Designing a minibinder for the bacteriophage N4 receptor

The target is the outer membrane subunit of the bacteriophage N4 receptor from Escherichia coli.

Target sequence: MKENNLNRVIGWSGLLLTSLLSTSALADNIGTSAEELGLSDYRHFVIYPRLDKALKAQKNNDEATAIREFEYIHQQVPDNIPLTLYLAEAYRHFGHDDRARLLLEDQLKRHPGDARLERSLAAIPVEVKSVTTVEELLAQQKACDAAPTLRCRSEVGQNALRLAQLPVARAQLNDATFAASPEGKNAANRSAATGNLPETMVPGRYAIQ

Starting binder: SDDDEELSDAELERRREEKWEELMRKLRELGAQGDPTEEEFERIFENFVSEVMTELKEDFPPELKDVLRRRLWRKLMEQ

This is the structural model for those sequences.
Amino acid sequence: MKENNLNRVIGWSGLLLTSLLSTSALADNIGTSAEELGLSDYRHFVIYPRLDKALKAQKNNDEATAIREFEYIHQQVPDNIPLTLYLAEAYRHFGHDDRARLLLEDQLKRHPGDARLERSLAAIPVEVKSVTTVEELLAQQKACDAAPTLRCRSEVGQNALRLAQLPVARAQLNDATFAASPEGKNAANRSAATGNLPETMVPGRYAIQ
Amino acid sequence: SDDDEELSDAELERRREEKWEELMRKLRELGAQGDPTEEEFERIFENFVSEVMTELKEDFPPELKDVLRRRLWRKLMEQ
């Protein structure tokens, strides 16, 4: 009798996915029932077919359908936090962090101090002041080293990755306060994702080419 | 115009709300009689689903149908 080949596939994918994602787990814990969404039975009856369609579209990477349906739902029930979190996660899933940030910031004006909205907003990368040359990057790093902030560390790290200066990006994580912060954890993940670059990469050389 | 076979979004929303209010009225009346039977409830509920699907031409996903049936039955029995 053959052993179960499914264990090999599941074990590989499952281990990588379950250890790193907190924001997706938050969205997955929202649920789809009227009680979980904080909706009356009537509103749930009206909304559910579109929510189901949007979730299926997102799972199938159909951005146009998913965003259209989630935005329609948000327009119908604009103050609902669970449905806002679904839309924000869809924006992030499809690479629209700026839209997710604007949405969550607007909702926090309506619901000050809501822990779920704050956690979702904190998980979105901060926009960074761009620099265009390695010389500008190193000046930015020197200024940040003299007066460290979570923001400047994140800015230097992200600019360093864009300019292919992986050692500079990794150096920001030597700041223990930054490394422990949500910004620092995101920076570590970004730096690890680029750590598979070819060994022929040389500091400065990649950005010059 | 008035004879148009296509319904506007506003008219569909109005009719949908009417069907829902009729469902709630029928369930309230059933509960007020005392000792509602599952057969009486299912007839009222299935008629609502049929009207949504045929008159409003809207999908009624099986998951929604199941969840809604259980919630409305529970609320009826908890009176």

Every structure and every change in binding here comes from calculation, not experiment.

1. We begin with lysine in place of the binder's Arg16, and predicted affinity increases. Both side chains reach from the first helix to the target's Phe45, but lysine also hydrogen bonds to the backbone of neighboring Val46, which may explain the gain. The binder's Glu13 also picks up a salt bridge to target Arg43. This mutant becomes the running best.

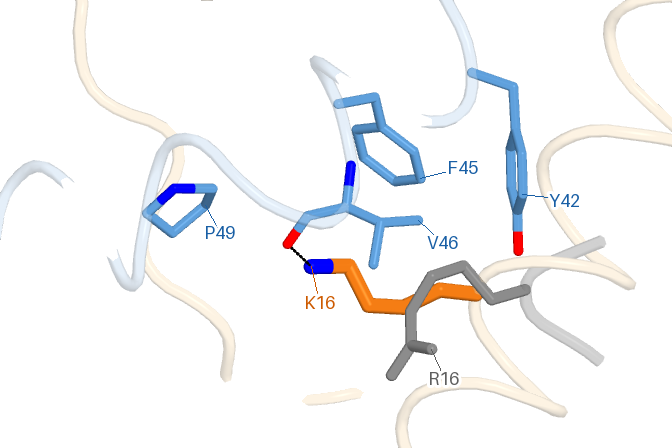
Lysine (orange) in place of Arg16 (gray), with target residues Tyr42, Phe45, Val46 and Pro49 in blue. Dashes in these pictures mark polar contacts in a single prediction; the text counts only contacts that most of the models share.

2. Glutamate in place of Trp20 is predicted to be severely damaging. This first-helix tryptophan lies against the target's Asp41, Tyr42 and Phe45, and the mutant yields no reliable complex. Glutamate probably both removes a broad packing surface and brings a repelling charge toward Asp41.

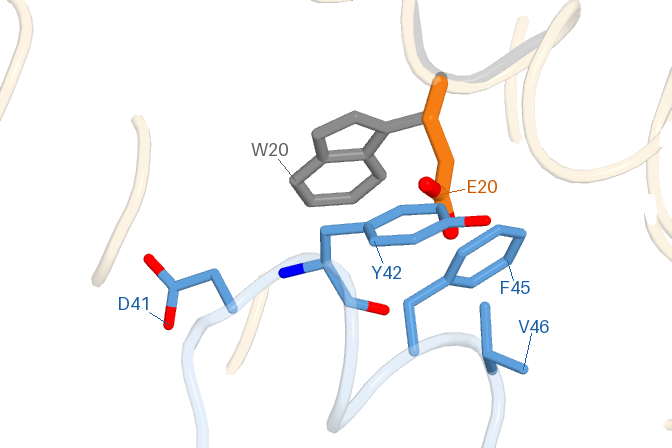
Glutamate in place of Trp20, overlaid on the earlier pose beside target Asp41, Tyr42 and Phe45.

3. With asparagine in place of Glu13 and lysine in place of Glu17, the modelled interaction gets stronger. On the first helix, position 13 trades contacts with target Arg43 and Val46 for a hydrogen bond to Tyr72, while position 17 stays against target Tyr42. Either mutation could be responsible, and we carry both forward.

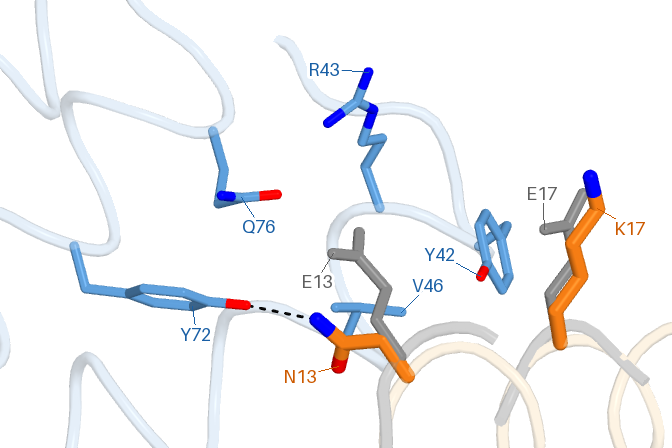
Asparagine and lysine in place of Glu13 and Glu17, near target Tyr42, Arg43, Val46 and Tyr72.

4. Next comes methionine in place of Asp9, serine in place of Phe48, histidine in place of Arg71 and arginine in place of Lys75. The combination is strongly disfavored by the calculation, which cannot place it with confidence. The original residues supplied salt bridges to target Arg50, Glu35 and Asp41 and packing against Phe45, so several losses may add up.

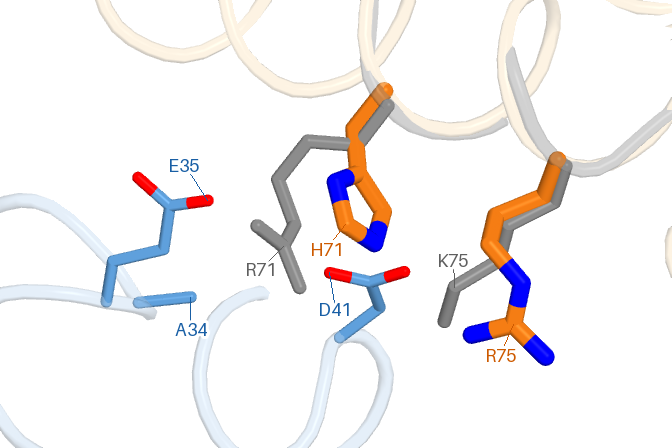
Histidine and arginine in place of Arg71 and Lys75, overlaid on the earlier pose near target Glu35 and Asp41.

5. Glutamate in place of Asp2, alanine in place of Gly31, aspartate in place of Glu63 and phenylalanine in place of Val67 leave predicted affinity essentially unchanged. On the third helix, valine only grazed target His44, whereas phenylalanine meets Thr32, Ser33, His44 and Tyr48. Position 63, however, loses hydrogen bonds to target Thr32 and Tyr48, perhaps offsetting that packing. The other new residues make no lasting contact, and we keep none of these mutations.

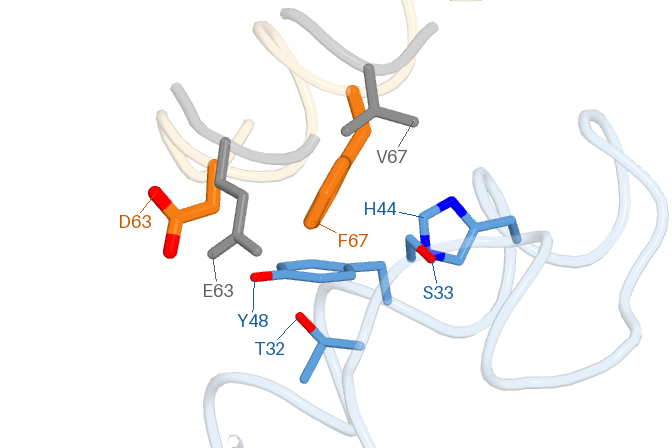
Phenylalanine and aspartate in place of Val67 and Glu63, with target Thr32, Ser33, His44 and Tyr48.

6. For isoleucine in place of Asp9, glutamine in place of Asn13, isoleucine in place of Phe60 and phenylalanine in place of Leu64, the predicted effect is strongly negative. The binder shifts, position 9 loses its salt bridge to target Arg50, loop position 60 nearly leaves target Phe45, and position 64 no longer meets target Pro49. An added hydrogen bond from the glutamine to target Gln76 evidently cannot compensate.

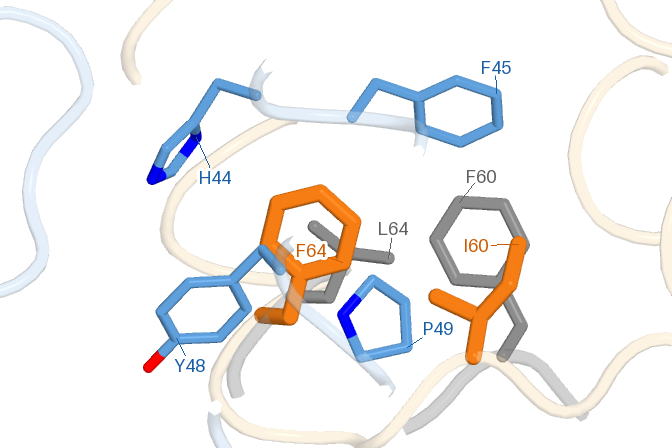
Phenylalanine and isoleucine in place of Leu64 and Phe60, superposed in the new pose near target Phe45 and Pro49.

7. Now take aspartate in place of Ala10, lysine in place of Glu63, phenylalanine in place of Val67 and methionine in place of Gln79. This mutant is favored by the calculation and becomes the running best. Phe67 again covers target Thr32, Ser33, His44 and Tyr48, while Lys63 gives up the glutamate's hydrogen bonds, and positions 10 and 79 have no steady partner. The ring is a tempting explanation, but it also appeared in mutant 5 without a net gain, so we cannot credit it alone.

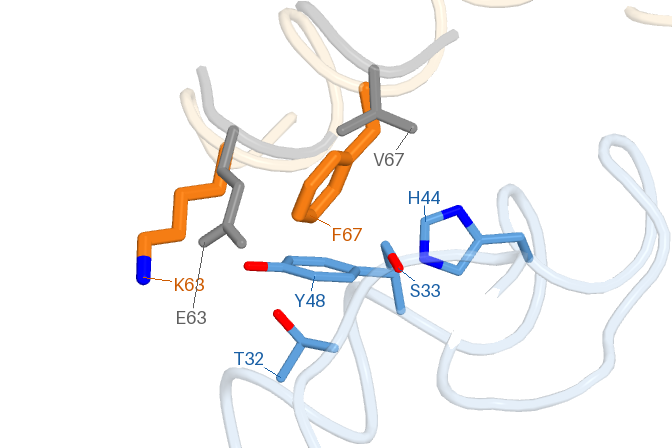
Phenylalanine and lysine in place of Val67 and Glu63, with target Thr32, Ser33, His44 and Tyr48.

8. With glutamine in place of Asp9, glycine in place of Lys17, tyrosine in place of Phe48 and glutamate in place of Asp59, predicted affinity decreases sharply. No dependable pose emerges, so we can only reason from the old contacts. Glutamine lacks the charge to pair with target Arg50, glycine has no side chain for target Tyr42, and tyrosine adds a hydroxyl near target Phe45. Asp59 had only brushed target Pro49.

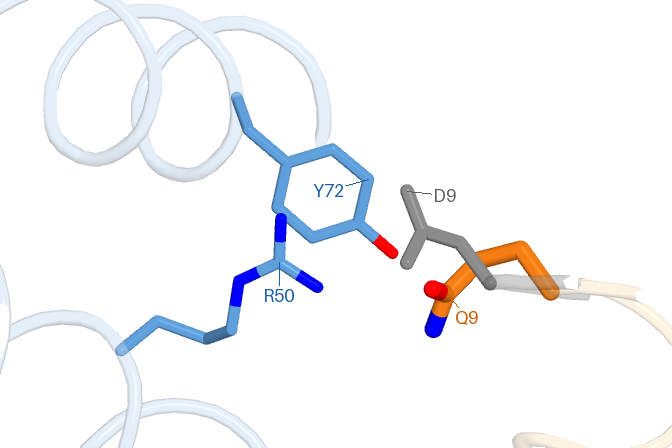
Glutamine in place of Asp9, overlaid on the earlier pose beside target Arg50 and Tyr72.

9. Phenylalanine in place of Leu68 makes the modelled interaction weaker. This third-helix leucine rested on target Phe45, and the ring reaches Asp41 and His44 as well. But the binder's Leu64 loses target Phe45, and its Phe67 loses target Thr32 and Tyr48, suggesting that the extra bulk displaces its neighbors.

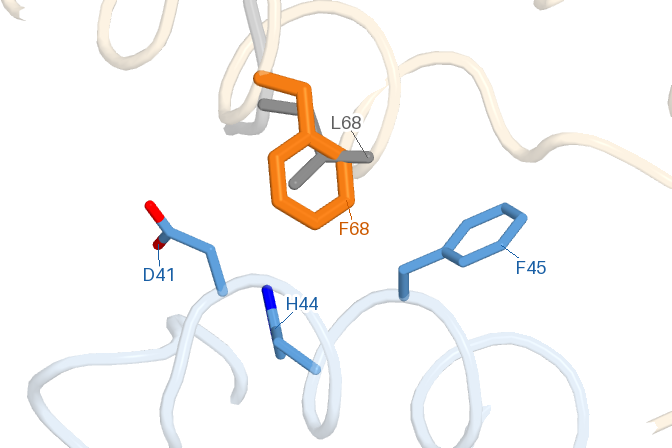
Phenylalanine in place of Leu68, with target Asp41, His44 and Phe45.

10. Alanine in place of Asp10, leucine in place of Lys16, glutamine in place of Met24 and glutamate in place of Lys63 are together predicted to be very damaging. The binder moves, and its Leu64 loses target His44. Yet position 16 still meets target Phe45, and the other mutated positions have little or no contact before or after, so the contacts do not explain so large a drop.

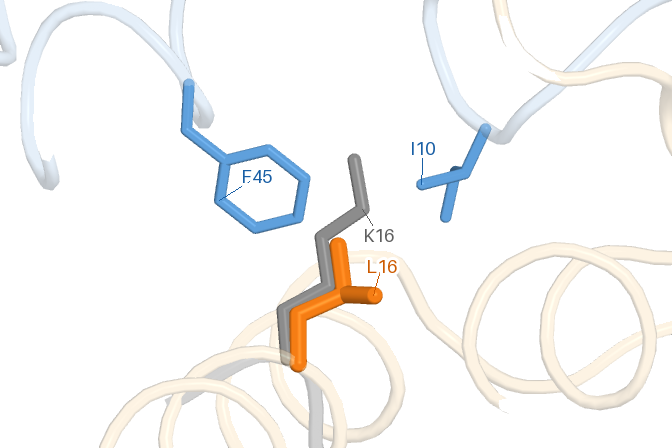
Leucine in place of Lys16, superposed in the new pose with target Ile10 and Phe45.

11. Tyrosine in place of Phe67 is predicted to be tolerated, with no clear gain. The ring keeps the same target partners and adds a hydrogen bond to Thr32, which may merely repay the cost of taking a hydroxyl out of water. The running best retains phenylalanine.

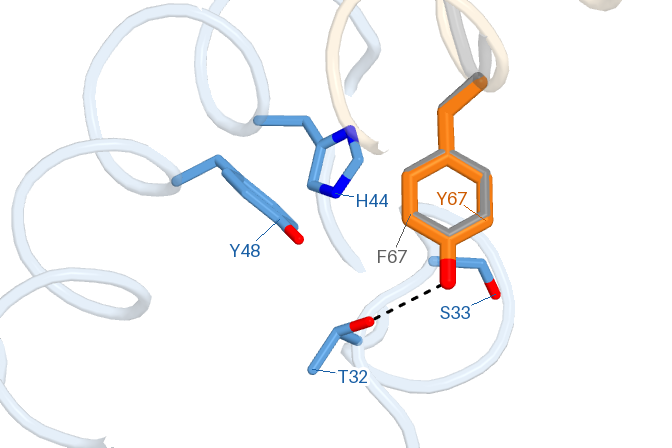
Tyrosine in place of Phe67, with target Thr32, Ser33, His44 and Tyr48.

12. Methionine in place of Arg71 has a negative predicted effect. From the third helix, arginine lies against the target's Glu35 and Asp41 and forms salt bridges with them. Methionine is long but uncharged and hardly reaches either, suggesting that this acidic patch needs a positive partner.

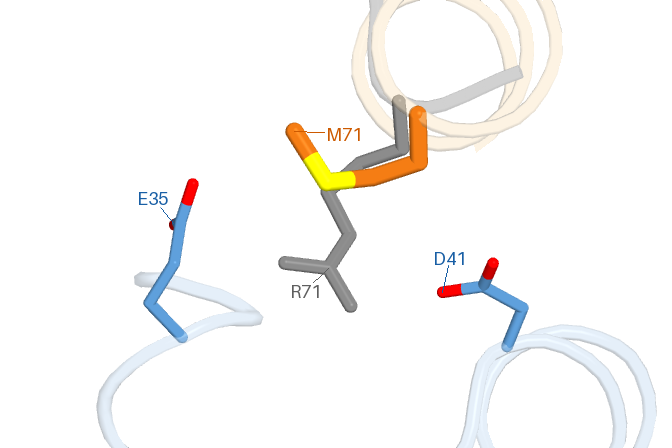
Methionine in place of Arg71, with target Glu35 and Asp41.

13. With tyrosine in place of Arg71, the modelled interaction gets much weaker. The ring touches target Asp41, but the salt bridges and the contact with Glu35 are gone. Aromatic packing appears to be no substitute for charge here.

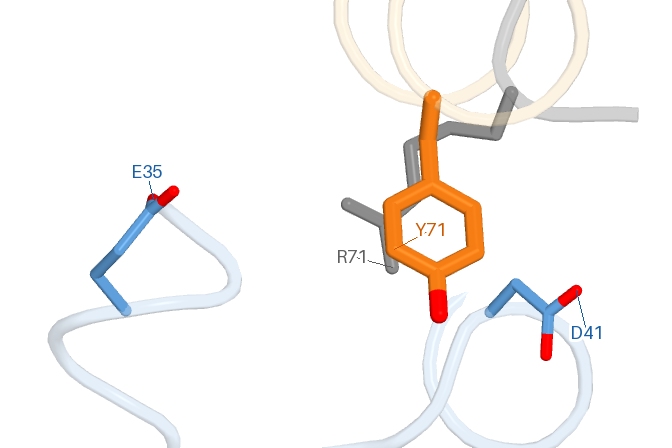
Tyrosine in place of Arg71, with target Glu35 and Asp41.

14. Alanine in place of Glu21 and leucine in place of Glu42 are together neutral in the calculation. These positions, on the first and second helices, make no persistent target contact in either form, which fits the result. Neither mutation is kept.

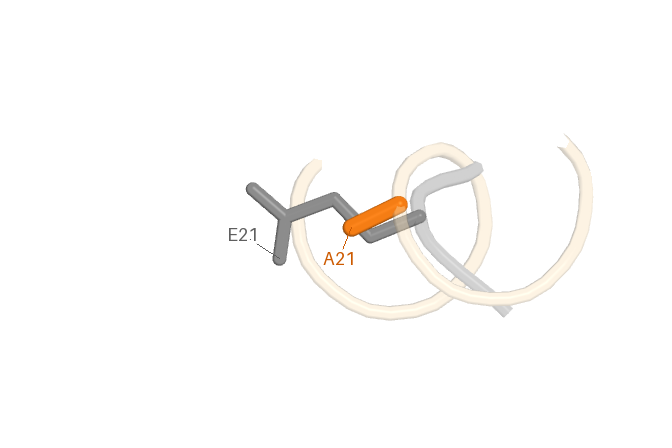
Alanine in place of Glu21, with no target residue near enough to draw.

15. Consider alanine in place of Lys63, phenylalanine in place of Leu64, glycine in place of Leu68 and alanine in place of Lys75. Predicted affinity decreases steeply, and the binding mode becomes uncertain. Both leucines lay against target Phe45, and Lys75 paired with target Asp41, while Lys63 only skimmed target Tyr48. Disrupted packing and lost charge probably combine, and glycine may also loosen the third helix.

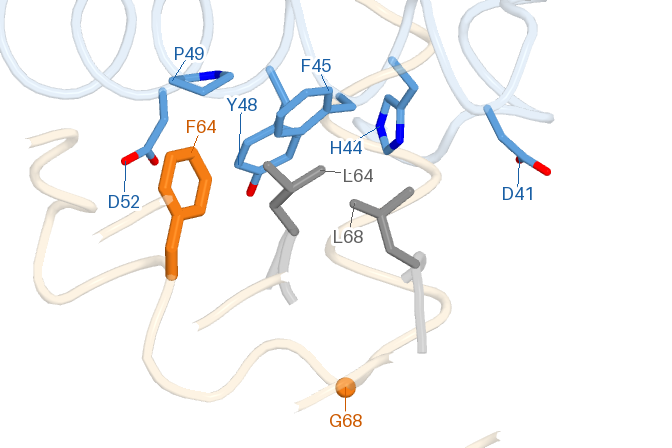
Phenylalanine and glycine in place of Leu64 and Leu68, overlaid on the earlier pose near target His44, Phe45 and Tyr48.

16. Methionine in place of Leu64 is disfavored by the calculation. It meets the same target residues, His44, Phe45, Tyr48 and Pro49. Despite some new contacts elsewhere, however, the binder's Phe67 loses target Thr32 and Tyr48, and its Arg71 loses packing against target Glu35. Leucine's branched shape may seat the third helix better.

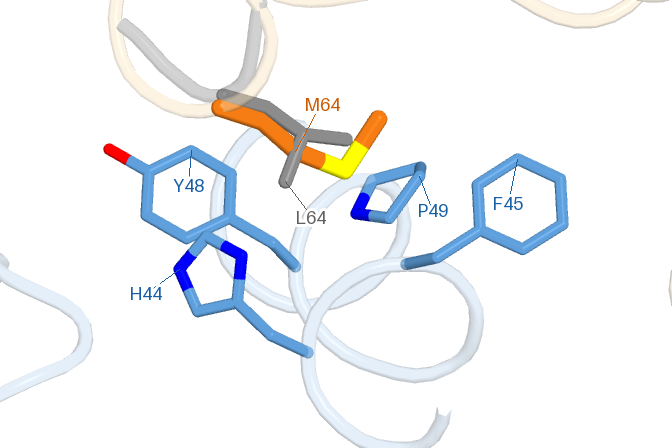
Methionine in place of Leu64, superposed in the new pose with target His44, Phe45, Tyr48 and Pro49.

17. Leucine in place of Asn13, aspartate in place of Lys16, methionine in place of Phe48 and leucine in place of Phe67 are predicted to be highly damaging, leaving no trustworthy pose. Asn13 had hydrogen bonded to target Tyr72, positions 16 and 48 touched target Phe45, and Phe67 covered the patch around target His44. We cannot separate the effects of losing a polar group, reversing a charge and removing the rings.

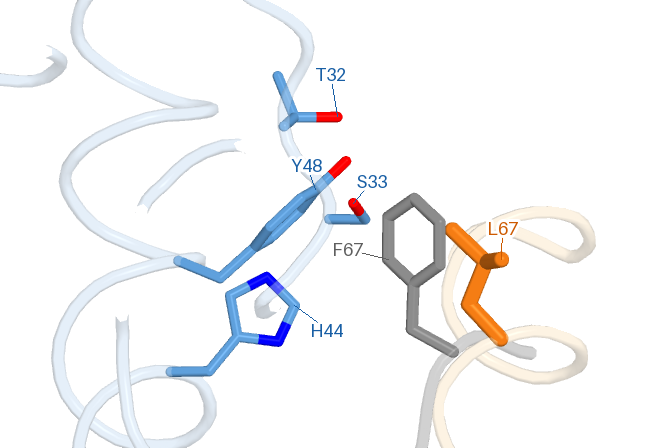
Leucine in place of Phe67, overlaid on the earlier pose near target Thr32, Ser33, His44 and Tyr48.

The best design overall is mutant 7, which also carries the mutations from mutants 1 and 3. Its predicted binding is far better than that of the starting design.

Final binder: SDDDEELSDDELNRRKKEKWEELMRKLRELGAQGDPTEEEFERIFENFVSEVMTELKEDFPPKLKDFLRRRLWRKLMEM

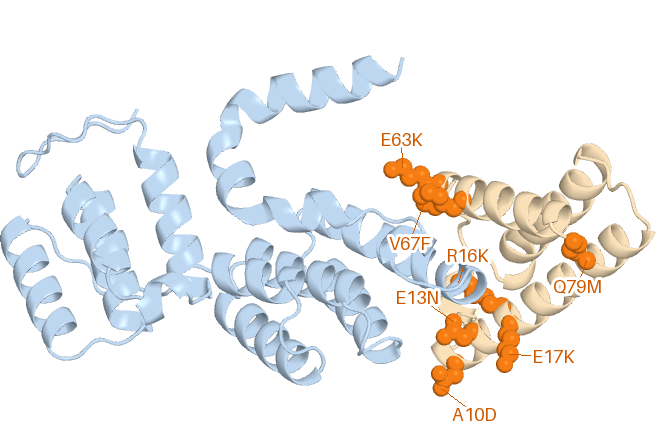
The final complex, with the target pale blue, the binder pale orange and side chains that differ from the start as orange spheres.

So what does this target want? The predictions favor a nonpolar cluster around its Phe45, supplied by the binder's Trp20, Phe48, Val52, Phe60, Leu64 and Leu68. Single mutations support tryptophan over glutamate at 20, leucine over methionine at 64, and leucine over phenylalanine at 68. Next to this cluster, phenylalanine or tyrosine at 67 suits the target's Thr32, Ser33, His44 and Tyr48.

Around that core, the predictions favor complementary polar groups, most clearly Arg71 facing the target's Glu35 and Asp41, where the binder's Arg74 and Lys75 also form salt bridges. Lysine is preferred to arginine at 16. Asp9 pairs with target Arg50 and Asn13 with target Tyr72, although neither was tested alone. The calculations argue against putting an acid at 20, removing the charge at 71, or adding contacts at one position at the expense of its neighbors.